Shaping a minibinder for an SCP2 sterol-binding domain

Look first at a phenylalanine on one of the target's helices, where several side chains from the binder's first helix gather. The target is an SCP2 sterol-binding domain-containing protein from Chloroflexota, and the binder is a helical minibinder of 80 residues. Every structure and outcome here is computed, with no experiment to confirm it.

Target sequence: MPIPDTAKEIIEAMPRAFQPEKAQGLRATYQLELSGEGGGTWVMEIADGRCQVREGRADAPDGTLTMAASDYVALAKGELDVMGAFMSGRIQFQGDLGLAAKLPSLFKR

Starting binder: SMLLQLIVIIYLVLHLIVFLYAAGLGNPSKEEFRKIVKKDAKEIRKLLKKSKDPKVKKFFNEEIEELEEEAEEAIKEADD

Predicted structure:
């Protein structure tokens, strides 16, 4: 019964739920920048029916989500007031929103 | 496009929460999970009423309905 308590564990679990048949023809690179303790930078790369997550930065990501690592973990637990955090600038996004909106359906629920 | 950003961010968060619940991770109670889904879906629908883009309204209204159905299915499976 592992509840991931770190952002790294949550982020790195996502590729295992990826469904290649739903992603044919899709190419996307998304960067997640998490500040503070437990933070870092991760890149999710989707191409050719594959999904990979790595630590590091992309040269030209399609979008970047920026927030504190502690907020990301709270968000995953349903404990973060997402609207409040976004309106106060604690969650910041830059890039292609339309492409980002398509990504969740590529993963098993 | 602050409206669209907010719609997309809440939608991504809701998907993550549903995903984690279905996988047995994150573990809100069934009742807490229903409240989270209901609240977030309602907020997205309120924001969608402000959108002037019919493609955005259609896409997210359909996605939210489907996600609400998937959340109820995840609750049923957790009872097993």
């Amino acid at each position: 019964m592992p509840i991931p308590d770190t952002a790294k564990e949550i982020i790195e679990a996502m590729p295992r739920a990826f469904q290649p048949e739903k992603a044919q023809g899709l190419r996307a690179t998304y960067q997640l920048e998490l500040s503070g303790e437990g933070g870092g930078t991760w890149v999710m790369e989707i191409a050719d029916g594959r999904c990979q997550v790595r630590e590091g930065r992309a040269d030209a990501p399609d979008g970047t989500l920026t927030m504190a690592a502690s907020d990301y973990v709270a968000l995953a637990k349903g404990e973060l007031d997402v609207m409040g955090a976004f309106m106060s600038g604690r969650i910041q996004f830059q890039g292609d929103l339309g492409l980002a909106a398509k990504l969740p359906s590529l993963f098993k629920r | 496009s602050m409206l669209l950003q907010l719609i997309v961010i809440i939608y991504l968060v809701l998907h993550l929460i549903v995903f984690l619940y279905a996988a047995g991770l994150g573990n809100p109670s069934k009742e807490e999970f229903r409240k989270i889904v209901k609240k977030d879906a309602k907020e997205i629908r309120k924001l969608l009423k402000k959108s002037k883009d019919p493609k955005v309204k259609k896409f997210f209204n359909e996605e939210i309905e489907e996600l609400e159905e998937e959340a109820e299915e995840a609750i049923k499976e957790a009872d097993d």

That phenylalanine is target Phe86, met at the outset by binder Met2, Gln5, Leu6 and Ile9. Each round makes one mutation in the working design, meaning the best binder so far, and is judged against it.

1. For predicted binding to the target, is the Leu20Ala variant an upgrade or a downgrade? Result: A large upgrade. In the binder's first helix, Leu20 rests against target Ala76, whereas alanine meets target Ile10. Binder Phe19 also reaches that isoleucine and binder Ile9 gains target Phe93, though binder Met2 leaves target Phe86. The smaller side chain may let the helix settle more snugly. Ala20 is carried forward.

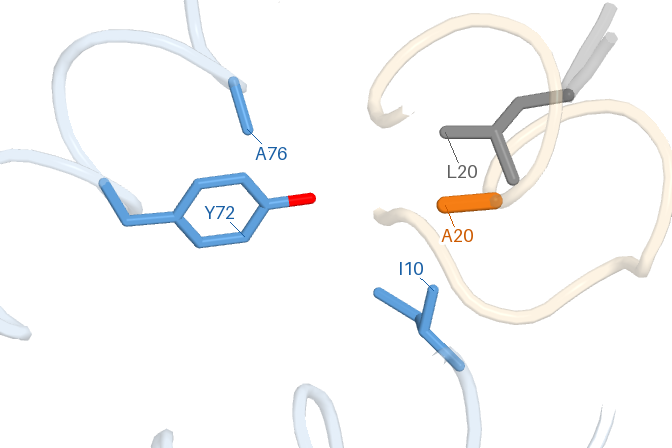
Leu20Ala, with the old side chain gray, the new one orange, and target Ile10, Tyr72 and Ala76 blue. Dashes in these pictures mark polar contacts in a single prediction; the description keeps to bonds found in a majority of the models.

2. With Ile10Ser, is modelled binding tightened or loosened? Result: Tightened, by the look of it. The binder's own Ile10, in the first helix, leans on target Val82, which serine only grazes. Binder Leu16 gains target Tyr72 and Ala76, and binder Met2 regains target Phe86, while some other contacts lapse. Shedding bulk perhaps improves the fit elsewhere. Ser10 joins the working design.

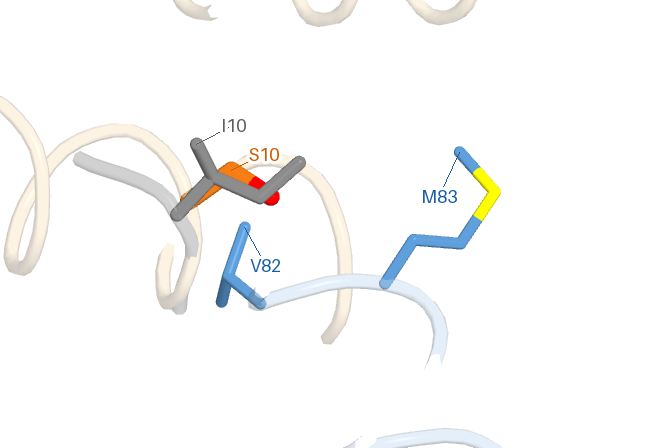
Ile10Ser beside target Val82 and Met83.

3. Which word fits the His15Phe variant's predicted binding, stronger or weaker? Result: Weaker. His15, in the binder's first helix, touches target Pro104 and Arg109. Phenylalanine keeps the proline and trades the arginine for target Met14 and Phe107. A polar ring may suit this spot better than added hydrophobic contact does. His15 stays.

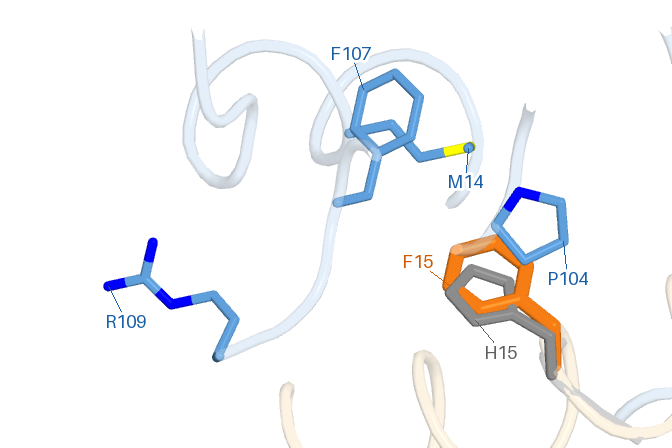
His15Phe among target Met14, Pro104, Phe107 and Arg109.

4. Is Leu16Val an upgrade or a downgrade for computed binding? Result: A downgrade. Leucine at this first-helix position spans target Tyr72 and Ala76, while valine meets target Leu75 and Ala76. The salt bridge from binder Lys39 to target Asp81 also disappears. Valine's shorter reach and poorer helix preference could both contribute, and Leu16 remains.

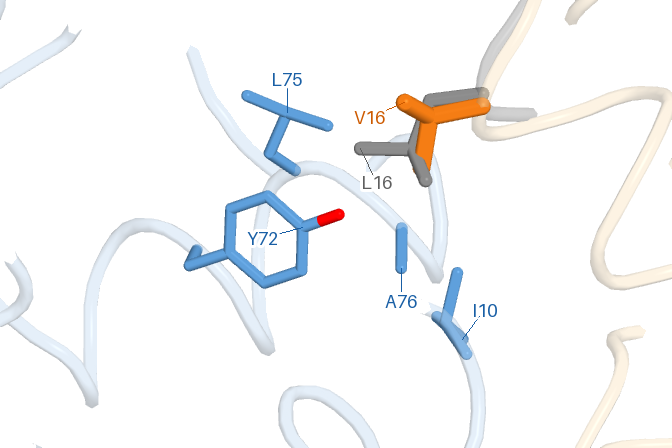
Leu16Val with target Tyr72, Leu75 and Ala76.

5. Is Leu25Met expected to tighten or loosen binding? Result: Seemingly neither. From this binder loop position, either side chain lies against target Ile10. One sizeable hydrophobic residue apparently stands in for another, and the working design keeps leucine.

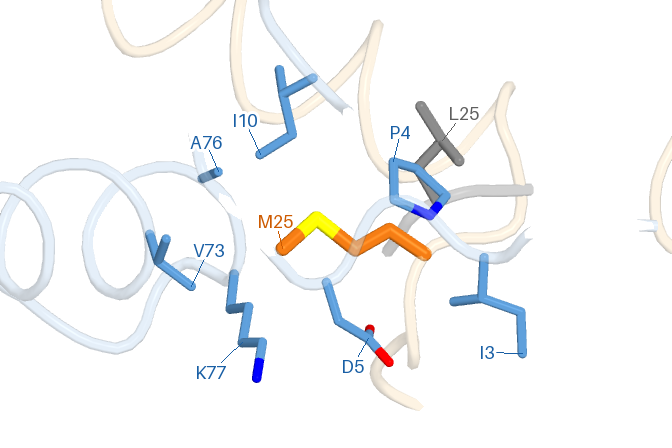
Leu25Met near target Ile3, Pro4 and Ile10.

6. Stronger or weaker: what is the prediction for Val13Tyr binding? Result: Far weaker. Val13, in the binder's first helix, nestles against target Leu75 and Val82. The variant cannot be placed reliably, so its contacts are unknown, but a large ring plausibly overcrowds the space. Valine stays.

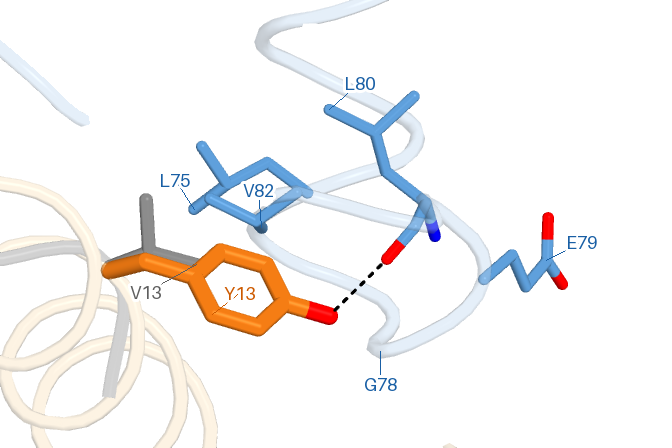
Val13Tyr with target Leu75, Leu80 and Val82.

7. Is Val13Met an upgrade or a downgrade for modelled binding? Result: A large downgrade. Methionine still meets target Leu75 and Val82, but its neighbours shift: binder Ile9 exchanges target Ile91 for Phe93, and binder Met2 loses target Phe86. The longer chain may nudge the helix out of its seat. The mutation is dropped.

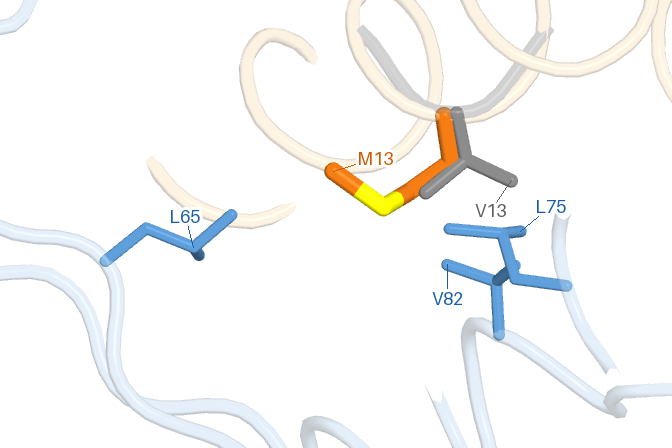
Val13Met with target Leu65, Leu75 and Val82.

8. With Val13Leu, is predicted binding tightened or loosened? Result: Loosened, it appears. Leucine retains target Leu75 and Val82, yet binder Leu16 loses target Tyr72 and Ala76. Tyrosine, methionine and leucine are all larger than valine, which suggests a tight size limit. Val13 remains.

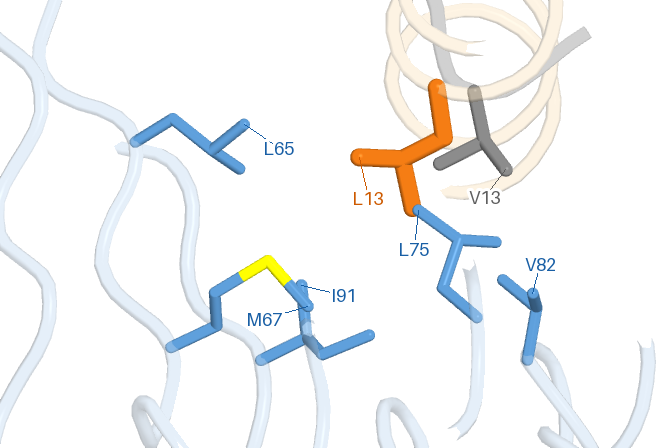
Val13Leu among target Leu65, Leu75, Val82 and Ile91.

9. Pick the word for the Asn27Val variant's computed binding: stronger or weaker? Result: Neither; about equal. Binder loop residue Asn27 has no lasting target partner in the working design, and valine merely brushes target Ala76. So faint a touch probably adds little, and asparagine is kept.

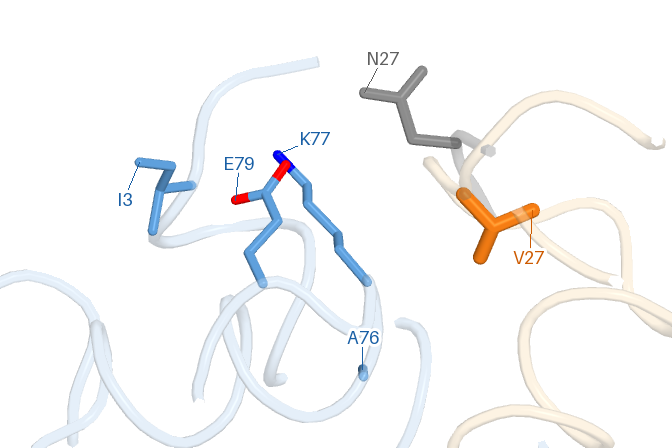
Asn27Val near target Ala76 and Lys77.

10. For predicted binding, is Leu25Gln an upgrade or a downgrade? Result: A downgrade. Like leucine, glutamine reaches from the binder loop to target Ile10. A polar amide is presumably a poorer partner for that hydrocarbon side chain than leucine or methionine. Leu25 stays.

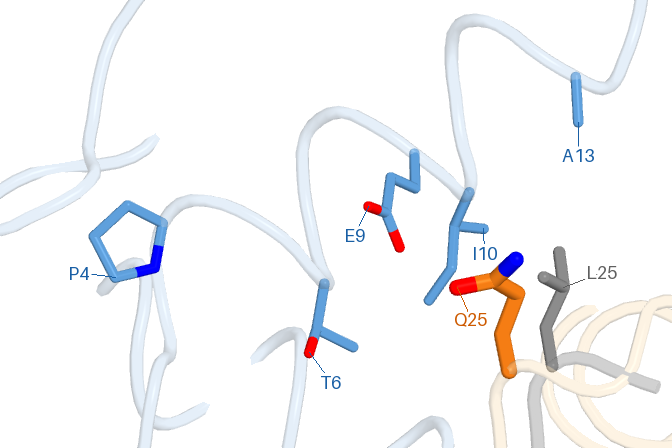
Leu25Gln beside target Glu9, Ile10 and Ala13.

11. Does Gln5Trp tighten or loosen modelled binding? Result: It loosens it greatly. Gln5, early in the binder's first helix, lies against target Phe86 and Leu97. With tryptophan, no dependable arrangement of the complex emerges. Those hydrophobic neighbours may leave room only for a slender side chain. Glutamine is retained.

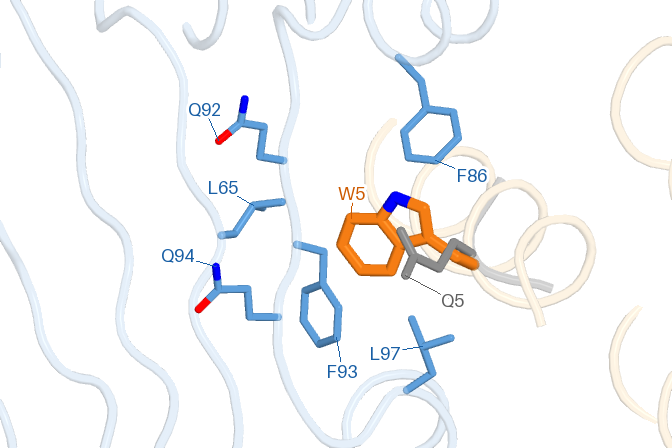
Gln5Trp, with the variant laid onto the earlier design's pose, near target Phe86 and Leu97.

12. Is the Phe60Trp variant's expected binding stronger or weaker? Result: Far weaker. Phe60, in the binder's third helix, sits against target Ala101. The variant's placement is too uncertain to show what replaces that contact. The larger ring might crowd the target or disturb the binder's own core. Phe60 stays.

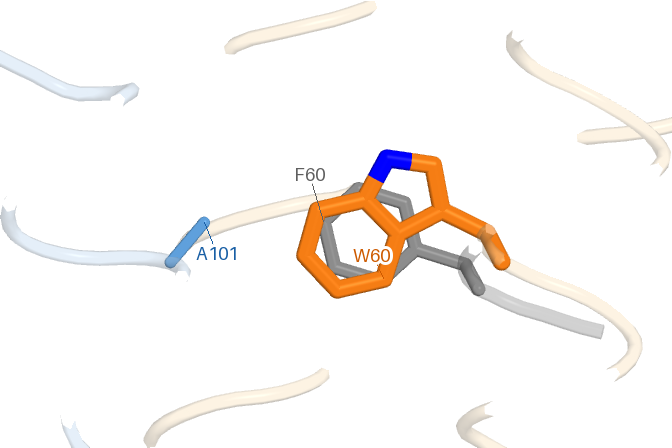
Phe60Trp beside target Ala101.

13. Is Asn27Glu an upgrade or a downgrade for computed binding? Result: Neither; a sideways move. Glutamate gives this unengaged binder loop position a contact with target Lys77. The charges are complementary, but no salt bridge appears, and water may blunt the attraction. The working design is unchanged.

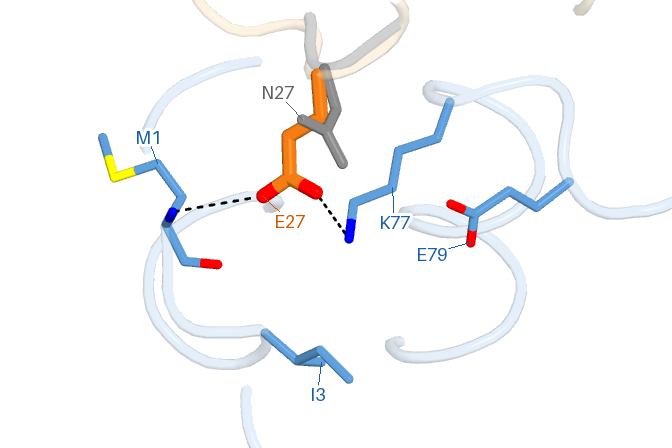
Asn27Glu near target Lys77 and Glu79.

14. With Leu25Gly, is predicted binding tightened or loosened? Result: Loosened, and by a lot. Without a side chain, this binder loop position loses target Ile10 and finds no replacement. Together with the methionine and glutamine variants, this suggests that the loop needs a hydrophobic anchor. Leucine remains.

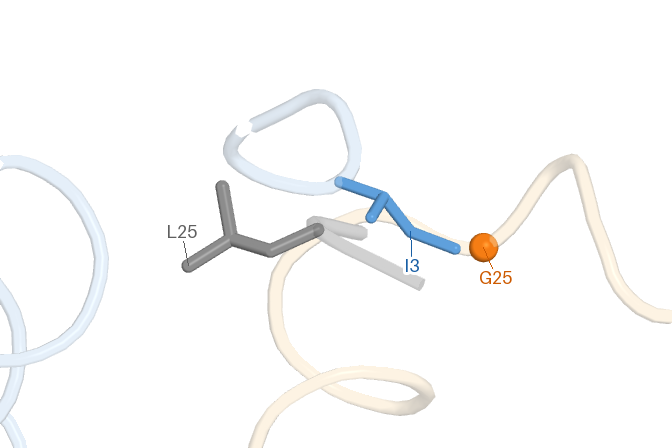
Leu25Gly, with the old binder laid onto the new pose, near target Ile3.

15. Which describes the Leu4Tyr variant's modelled binding, stronger or weaker? Result: Neither; much the same. Near the start of the binder's first helix, both residues contact target Leu97. There seems to be room for a ring without any reward for it, so Leu4 stays.

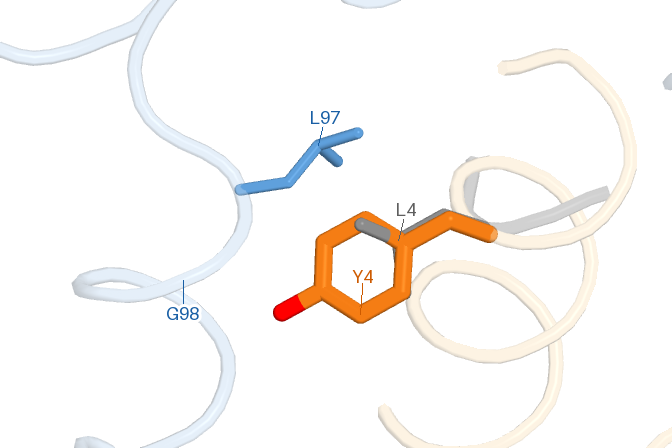
Leu4Tyr beside target Leu97 and Gly98.

16. For expected binding, is Glu66Met an upgrade or a downgrade? Result: Neither; a sideways step. Glu66, in the binder's third helix, only skims target Arg109, and methionine has no regular target partner. The opposite charges were probably contributing little. Glutamate is kept.

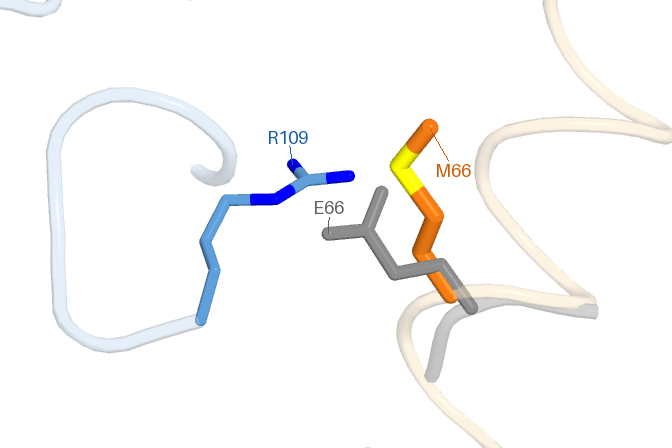
Glu66Met with target Arg109.

17. Does Leu67Ala tighten or loosen computed binding? Result: Apparently neither. Leu67, also in the binder's third helix, rests on target Arg109, which alanine scarcely reaches. That contact looks dispensable, but with nothing gained the working design keeps leucine.

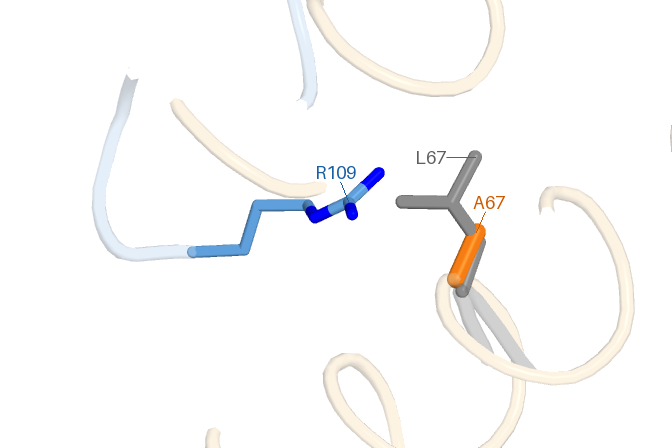
Leu67Ala with target Arg109.

18. Pick the word for the Gly26Val variant's predicted binding: stronger or weaker? Result: Stronger. Gly26, in the binder loop, makes no lasting contact, whereas valine settles against target Lys77. Binder Ala20 also picks up target Ile10, and binder Leu25 reaches target Glu9. Valine may cover the lysine's hydrocarbon stem while steadying the loop. Val26 is carried forward.

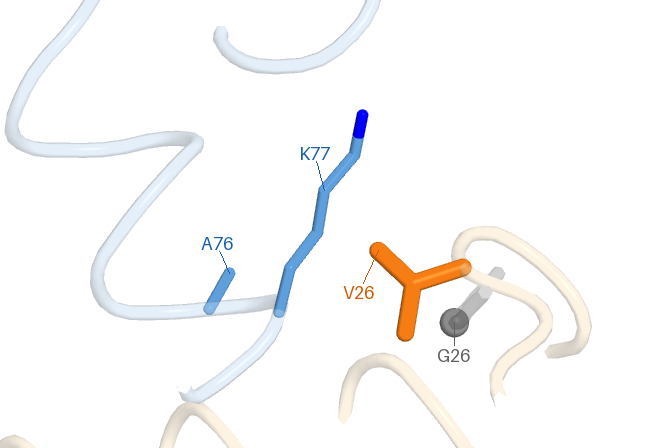
Gly26Val beside target Ala76 and Lys77.

The best design overall combines Ile10Ser, Leu20Ala and Gly26Val. It is predicted to bind far better than the start, and its interface is modelled with confidence.

Final binder: SMLLQLIVISYLVLHLIVFAYAAGLVNPSKEEFRKIVKKDAKEIRKLLKKSKDPKVKKFFNEEIEELEEEAEEAIKEADD

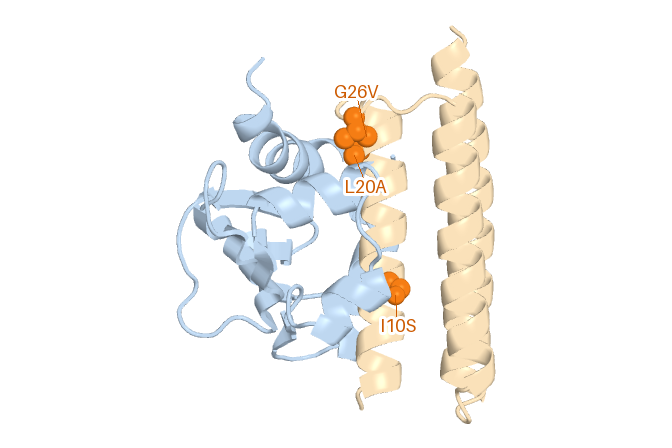
The final complex, with the target pale blue, the binder pale orange and the side chains that differ from the start as orange spheres.

So what does this target want from a binder? The predictions favor a largely hydrophobic first helix with carefully sized side chains: slender Gln5 against target Phe86 and Leu97, compact Val13 against target Leu75 and Val82, and Leu16 reaching target Tyr72. They prefer small residues at binder positions 10 and 20, and histidine over phenylalanine at 15. Beyond that helix, they favor leucine or methionine at 25 against target Ile10, valine at 26 against target Lys77, and phenylalanine at 60 against target Ala101.

The substitutions tried at binder positions 4, 27, 66 and 67 make little predicted difference. The changes to avoid, by these predictions, are extra bulk at 5, 13 or 60, a shorter side chain at 16, and a polar or missing side chain at 25.